Designing a nanobody against a DinB family protein

A mostly helical protein surface poses a chemical problem. Its backbone is largely occupied with its own hydrogen bonds, and this site mixes nonpolar side chains with polar and charged ones. A binder has to cover the former while making up for the water it strips from the latter.

The target is a DinB family protein from a Dehalococcoidia bacterium: MLNPEIEVLLGRAATARFQLWSLVAVLEDGHFDQRAEGDTWSVREHLAHVAAVDRVTVEIVEALAGPRLDLSPFLALREPRRLDALADPGGVQAAAPHAREVVVERLRSLSPELLSIEVVLPARDAWSAPVSMQLRSYLAEWASHDTHHEAAIREAVRTSISPAALALAARSRR

The starting binder is a 113-residue nanobody: DVQLQASGGGSVQAGGSLRLSCVASQNIPENAYLGWYRQVPGSQRERVALIREDGTDYAGSVEGRFTISRDNAKNSIYLQMNNLKPEDSAVYYCRAFYGRQYWGQGTQVTVSS

Numbering runs sequentially along each chain and follows no antibody scheme. All structures and binding effects here come from computation, not from measurement.

At the start, the binder's Tyr33, Leu50 and Phe97 cover a patch of the target that includes Trp21, Ala25, Val26 and Leu168. Nearby, binder framework residues Arg45 and Arg47 form salt bridges with the target's Asp29 and Glu28, respectively. Each mutant is made from the best design so far and compared with it.

Mutant 1. When it comes to D57E, predicted binding to the target gets better. Asp57, in the binder's CDR2, hydrogen-bonds to the target's Ser162 and rests against Ala164 and Ala165. Glutamate keeps all this and also packs against Ser162, while binder Arg52 gains a hydrogen bond to the backbone of target Arg171. The extra methylene may give the carboxylate a more comfortable reach. D57E is carried forward.

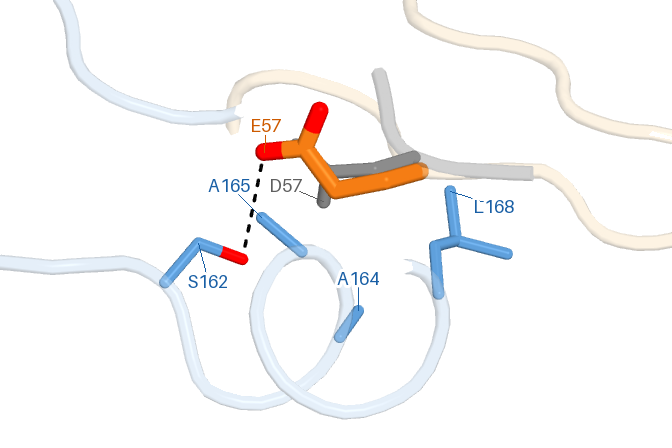
D57E, with the old side chain in gray, the new one in orange, and target residues Ser162, Ala164, Ala165 and Leu168 in blue. These views use one predicted model apiece and draw its polar contacts as dashes; the discussion ignores those that don't recur across predictions.

Mutant 2. R95A is worth a look, because it is predicted to impair binding severely. Arg95, in the binder's CDR3, donates a hydrogen bond to the backbone of the target's Ala25. With alanine there, no reliable complex emerges. A methyl group has neither arginine's reach nor its donors, which may explain the loss. Arg95 stays.

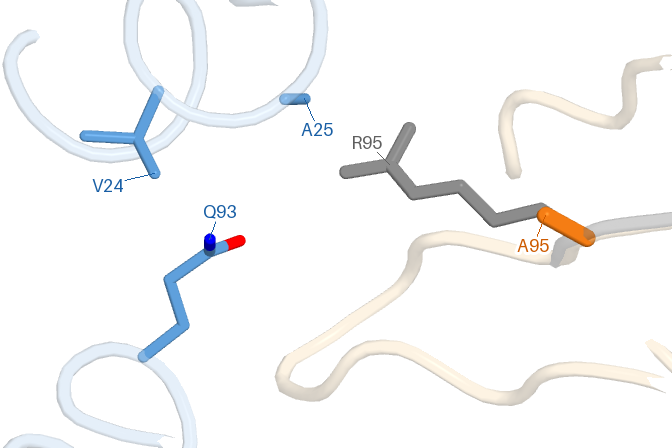
R95A laid onto the earlier design's pose, with target Val24, Ala25 and Gln93.

Mutant 3. Y33R greatly weakens predicted binding. The binder's Tyr33, in CDR1, lies against the target's Ala25, Val26, Leu168 and Ala169, and the arginine mutant has no dependable docking position. These target residues are all nonpolar, so the likely problem is trading a flat ring for a flexible chain whose charge is costly to bury. The mutation is dropped.

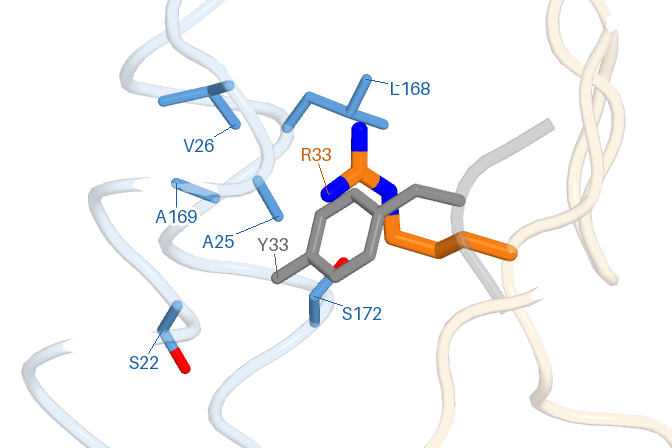
Y33R near target Ser22, Ala25, Val26, Leu168 and Ala169.

Mutant 4. For G55F, T56N and F97D together, the predicted effect on binding is strongly unfavorable. The binder's Gly55 and Thr56, in CDR2, only graze target Leu168, whereas Phe97, in CDR3, covers Trp21, Val24 and Ala25. The mutant cannot be placed with confidence. A carboxylate on that nonpolar surface is a natural suspect, but the mutations are not separated here, and none is kept.

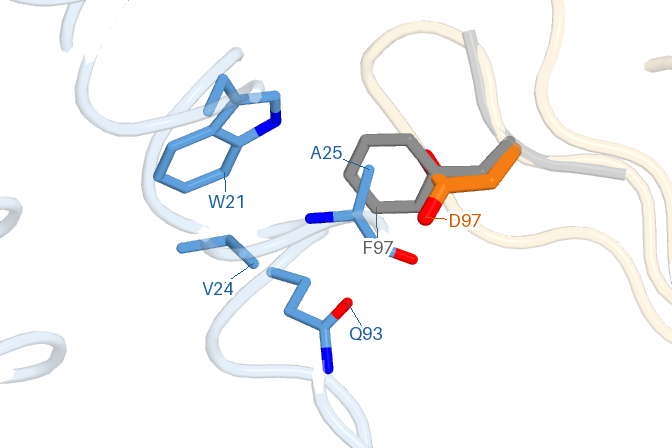
F97D laid onto the earlier design's pose, with target Trp21, Val24, Ala25 and Gln93.

Mutant 5. With E53D, E57Q and R95L, the binder is predicted to hold the target far more loosely. Beforehand, its Glu53 forms a salt bridge with target Arg173, Glu57 bonds to Ser162, and Arg95 bonds to the Ala25 backbone. Afterward, no convincing complex is found. Losing Arg95 could be enough, given mutant 2, so we learn little about shortening Glu53 or neutralizing Glu57. All three are discarded.

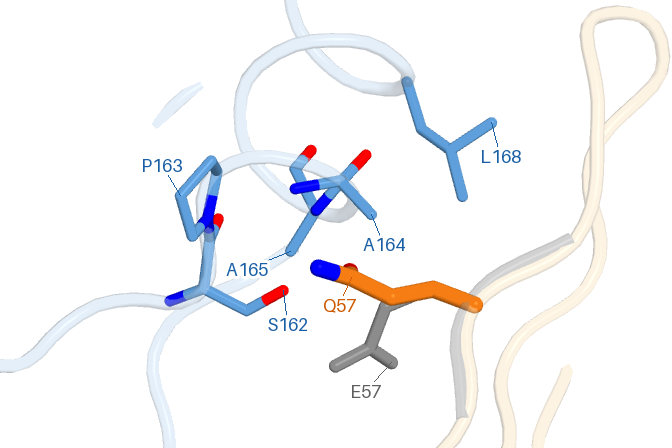
E57Q laid onto the earlier design's pose, with target Ser162, Pro163, Ala164 and Ala165.

Mutant 6. F97I versus the best design so far: much weaker predicted binding. The binder's Phe97 ring spans the target's Trp21, Val24 and Ala25, and with isoleucine the binding arrangement becomes uncertain. This single mutation suggests that hydrophobicity alone is insufficient. A shorter, branched side chain probably cannot cover the surface as the flat ring does. Phe97 stays.

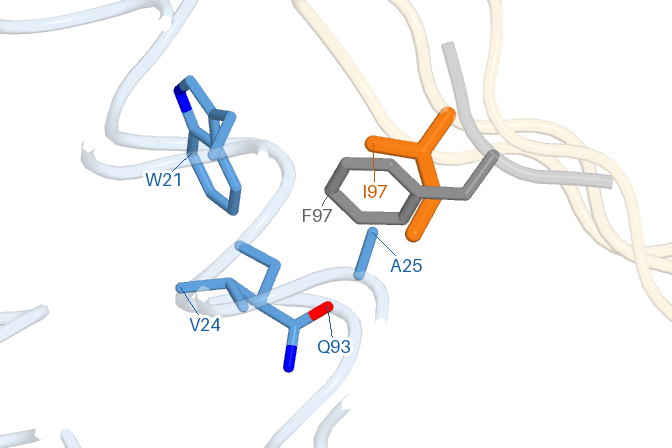
F97I beside target Trp21, Val24, Ala25 and Gln93.

Mutant 7. When it comes to Y33F, G99N and R100Y, predicted binding gets better. The binder's Phe33 keeps the tyrosine's packing and adds target Ser22. In CDR3, Asn99 retains glycine's backbone hydrogen bond to Trp21. Where Arg100 only skimmed the target, Tyr100 lies against Ala94, Pro97, His98 and Glu101, hydrogen-bonding to Glu101 and the His98 backbone. Binder Arg52 also gains bonds to Ser22 and the Ala169 backbone. A ring with a polar tip plausibly suits the mixed surface around His98, although no single mutation can take the credit. All three are carried forward.

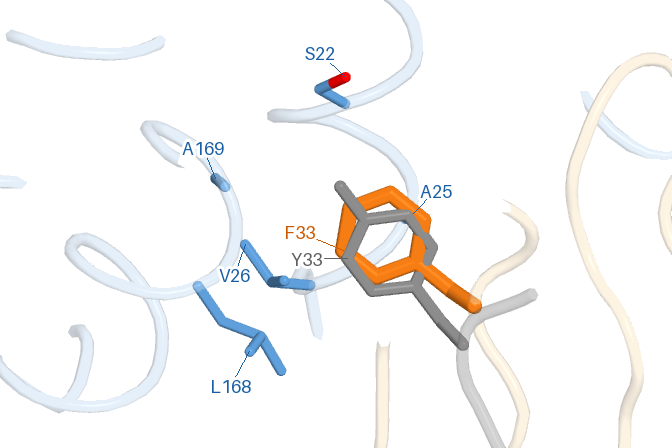
Y33F among target Ser22, Ala25, Val26, Leu168 and Ala169.

Mutant 8. R95V is worth a look, because it sharply impairs predicted binding. With the binder's Arg95 replaced, no trustworthy complex forms in the model. Valine is bulkier than alanine but equally unable to offer a side-chain hydrogen bond to the backbone of target Ala25. The contacts gained in mutant 7 apparently cannot compensate, and Arg95 is retained.

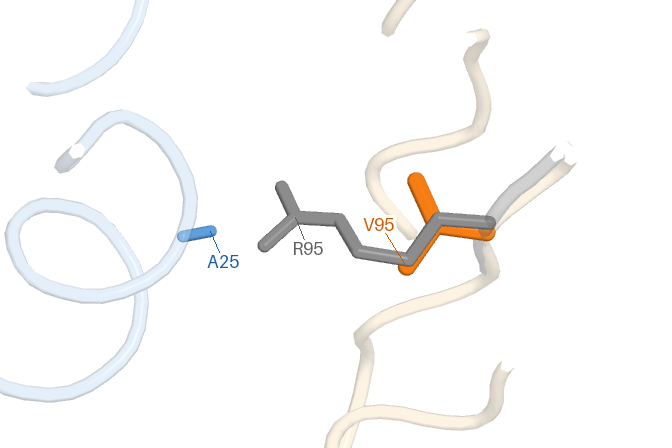
R95V next to target Ala25.

Mutant 9. F33Y, E57D and Q101E leave predicted binding essentially unchanged. The binder's Tyr33 gains a hydrogen bond to target Ser22 but loses Ala169. Asp57 bonds to Ser162, and position 101 in CDR3 only brushes Gln93 either way. Meanwhile, binder Arg52 loses its packing on Leu168 and its bonds to Ser22 and Ala169. Gains and losses may cancel, so Tyr33 and Asp57 look tolerable in this combination. The best design so far stands.

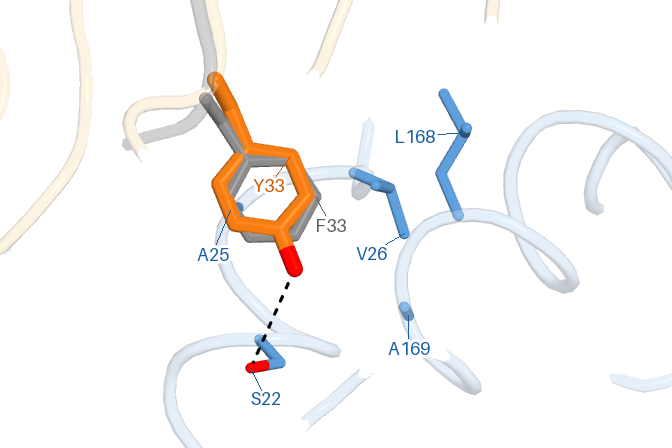
F33Y with target Ser22, Ala25, Val26, Leu168 and Ala169.

Mutant 10. For F33W, the predicted effect on binding is very unfavorable. The binder's Trp33 still touches target Ser22, Ala25 and Val26, but gives up Leu168 and Ala169 while picking up Ser172. Binder Arg47 loses its packing on Val26, and Arg52 loses bonds to Ser22 and the Leu168 backbone. The larger indole seems to fit badly and disturb its neighbors. Phe33 stays.

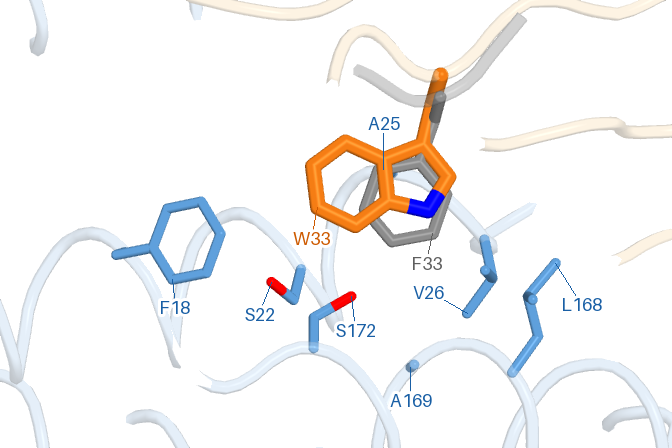
F33W near target Ser22, Ala25, Val26, Leu168 and Ser172.

Mutant 11. With D54T, F97Y and Q101I, the binder is expected to hold the target much more loosely. In its CDR2, Thr54 swaps a salt bridge with target Arg171 for packing and a backbone hydrogen bond. Tyr97 loses Val24, while Ile101 settles against Gln93. Binder Asn99 no longer bonds to Trp21, nor Arg52 to Ser22 and Ala169. The added hydroxyl at 97 may shift CDR3, but the lost charge at 54 could also matter. None is adopted.

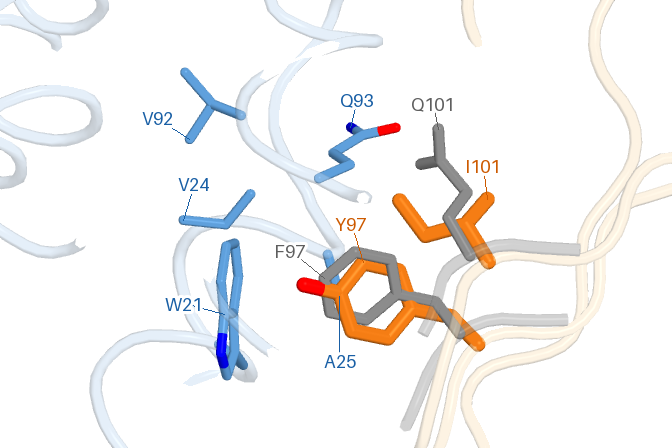
F97Y and Q101I with target Trp21, Val24, Ala25, Val92 and Gln93.

Mutant 12. F33M, E53D and Y98R versus the best design so far: far weaker in the prediction. The binder's Met33 keeps target Ala25, Val26 and Leu168 but loses Ser22 and Ala169. Asp53 bonds to Ser172, where Glu53 had no persistent contact in this design, and Arg98 in CDR3 remains marginal, as Tyr98 was. Binder Arg47 and Arg52 also lose contacts. Methionine may fill the space less well than a ring, though its effect is not isolated. The set is rejected.

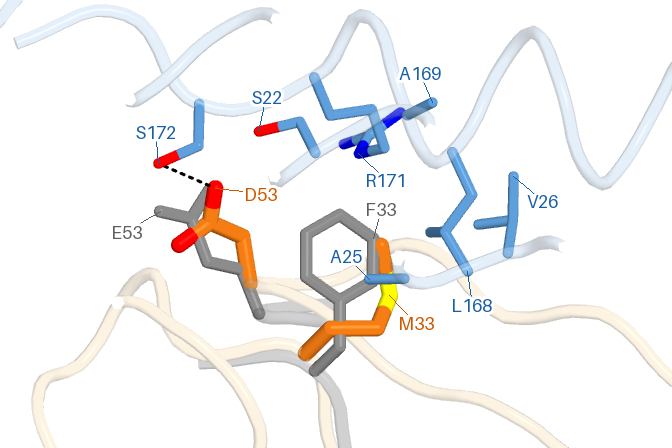
F33M and E53D with target Ser22, Ala25, Val26, Leu168 and Ser172.

Mutant 13. When it comes to R95M, predicted binding gets much worse, and no credible docked structure results. Methionine is long and flexible like the binder's Arg95, but cannot donate a hydrogen bond to the backbone of target Ala25. Taken with alanine, leucine and valine, this suggests that the guanidinium group matters, through its bonding, its charge or both. Arg95 stays.

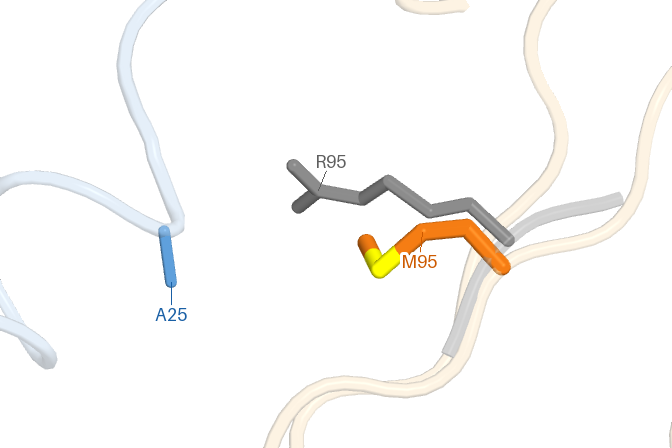
R95M beside target Ala25.

Mutant 14. E30D, G55R and F97G are worth a look, because together they impair predicted binding heavily. The binder's Glu30, in CDR1, has no lasting target contact, and Gly55 only grazes Leu168 and Arg171. Glycine at 97, however, removes the whole side chain covering Trp21, Val24 and Ala25. That is the likeliest reason the mutant finds no settled position, though it is not tested alone. None is kept.

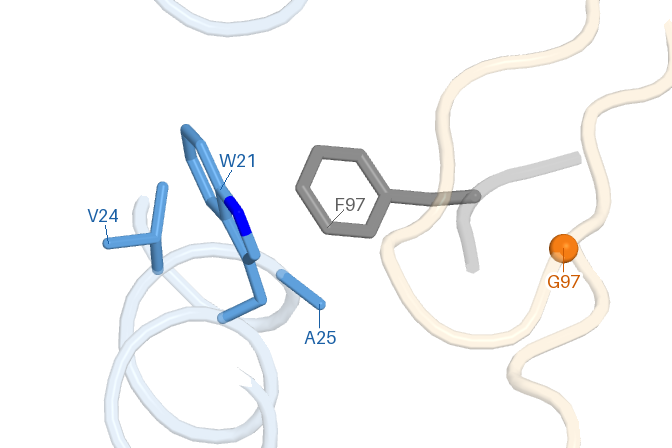
F97G with target Trp21, Val24 and Ala25.

Mutant 15. R52L, G55R and N99L weaken predicted binding. In the binder's CDR2, Leu52 packs against target Leu168 and Ser172 but lacks arginine's bonds to Ser22 and the backbone of Leu168 and Ala169. Arg55 brings a positive charge against target Arg171, and binder Asp54 loses its salt bridge to that residue. Leu99 keeps the backbone bond to Trp21. Charge repulsion and lost hydrogen bonds are both plausible causes. These mutations are dropped.

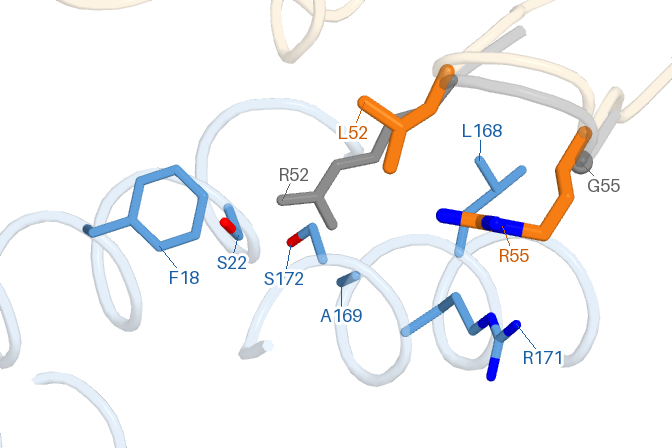
R52L and G55R with target Ser22, Leu168, Ala169, Arg171 and Ser172.

Mutant 16. For N31V, R52P and F97A, the predicted effect on binding is severely unfavorable, with no reliable placement on the target. The binder's Asn31, in CDR1, had only slight contact with target Phe18. Proline removes the hydrogen bonds of Arg52 and may distort CDR2, while alanine removes the Phe97 ring from Trp21, Val24 and Ala25. Either could account for the result. The best design so far is unchanged.

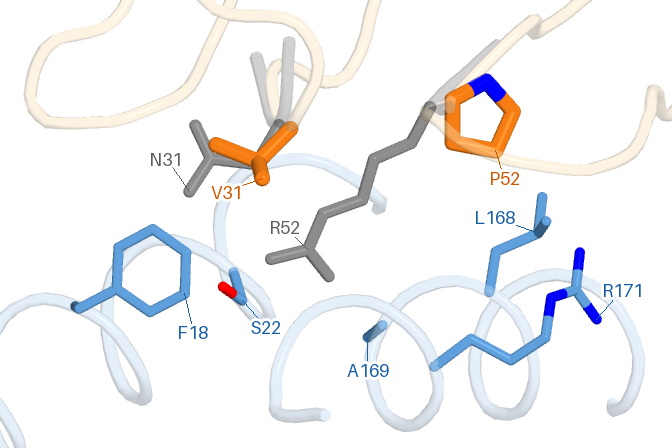
R52P and N31V with target Phe18, Ser22, Leu168, Ala169 and Arg171.

Mutant 17. With R52H, D54E and N99T, the binder is predicted to hold the target more tightly. Its His52 gives up arginine's hydrogen bonds and packs against target Leu168 and Ser172. Glu54 trades the Arg171 salt bridge for packing and a backbone hydrogen bond, and Thr99 keeps the backbone bond to Trp21. Binder Phe33 exchanges Ala169 for Ser172. The contacts do not readily explain the gain, since Leu52 and Thr54 made similar ones in poorer mutants. Arg52's bonds do appear dispensable in this combination, and all three mutations are kept.

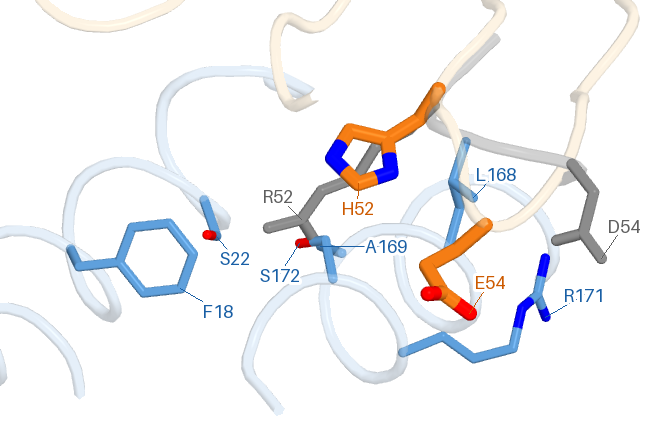
R52H and D54E with target Ser22, Leu168, Ala169, Arg171 and Ser172.

Mutant 17 is the best design overall, with a confidently modelled interface and far better predicted binding than the start. It carries Y33F, R52H, D54E, D57E, G99T and R100Y.

Its sequence is: DVQLQASGGGSVQAGGSLRLSCVASQNIPENAFLGWYRQVPGSQRERVALIHEEGTEYAGSVEGRFTISRDNAKNSIYLQMNNLKPEDSAVYYCRAFYTYQYWGQGTQVTVSS

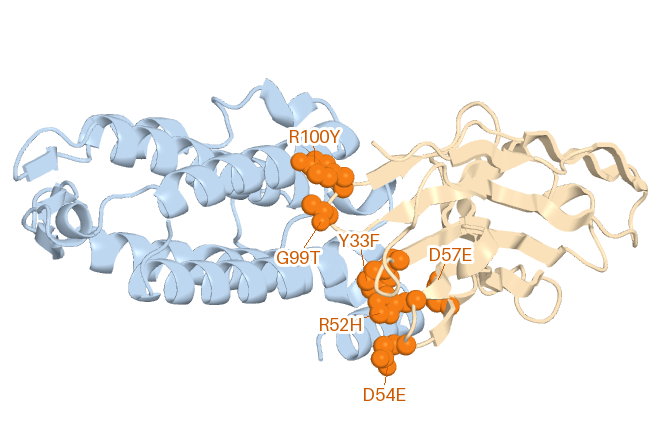
The final complex, with the target in pale blue, the binder in pale orange, and side chains that differ from the start as orange spheres.

What does this target want from a binder? The predictions favor phenylalanine at binder position 97, over the target's Trp21, Val24 and Ala25, and arginine at 95, reaching the Ala25 backbone. Every mutant that replaces either fares far worse. At binder position 33 they favor a six-membered aromatic ring against Ala25, Val26 and Leu168, with phenylalanine preferred and tyrosine apparently tolerated. Binder Arg47 and Leu50 also contact the target, at Glu28 and Val26, but are never varied.

Around this core, the predictions favor glutamate at binder position 57 near target Ser162. As parts of combined mutations, they also favor Tyr100 against the target's Pro97, His98 and Glu101, His52 against Leu168 and Ser172, and Glu54 beside Arg171. Binder position 99 bonds to Trp21 through its backbone and accepts several side chains. The predictions argue against nonpolar replacements at 95, anything tried other than phenylalanine at 97, and arginine or tryptophan at 33. More tentatively, they disfavor methionine at 33 and a positive charge at 55, next to the target's Arg171.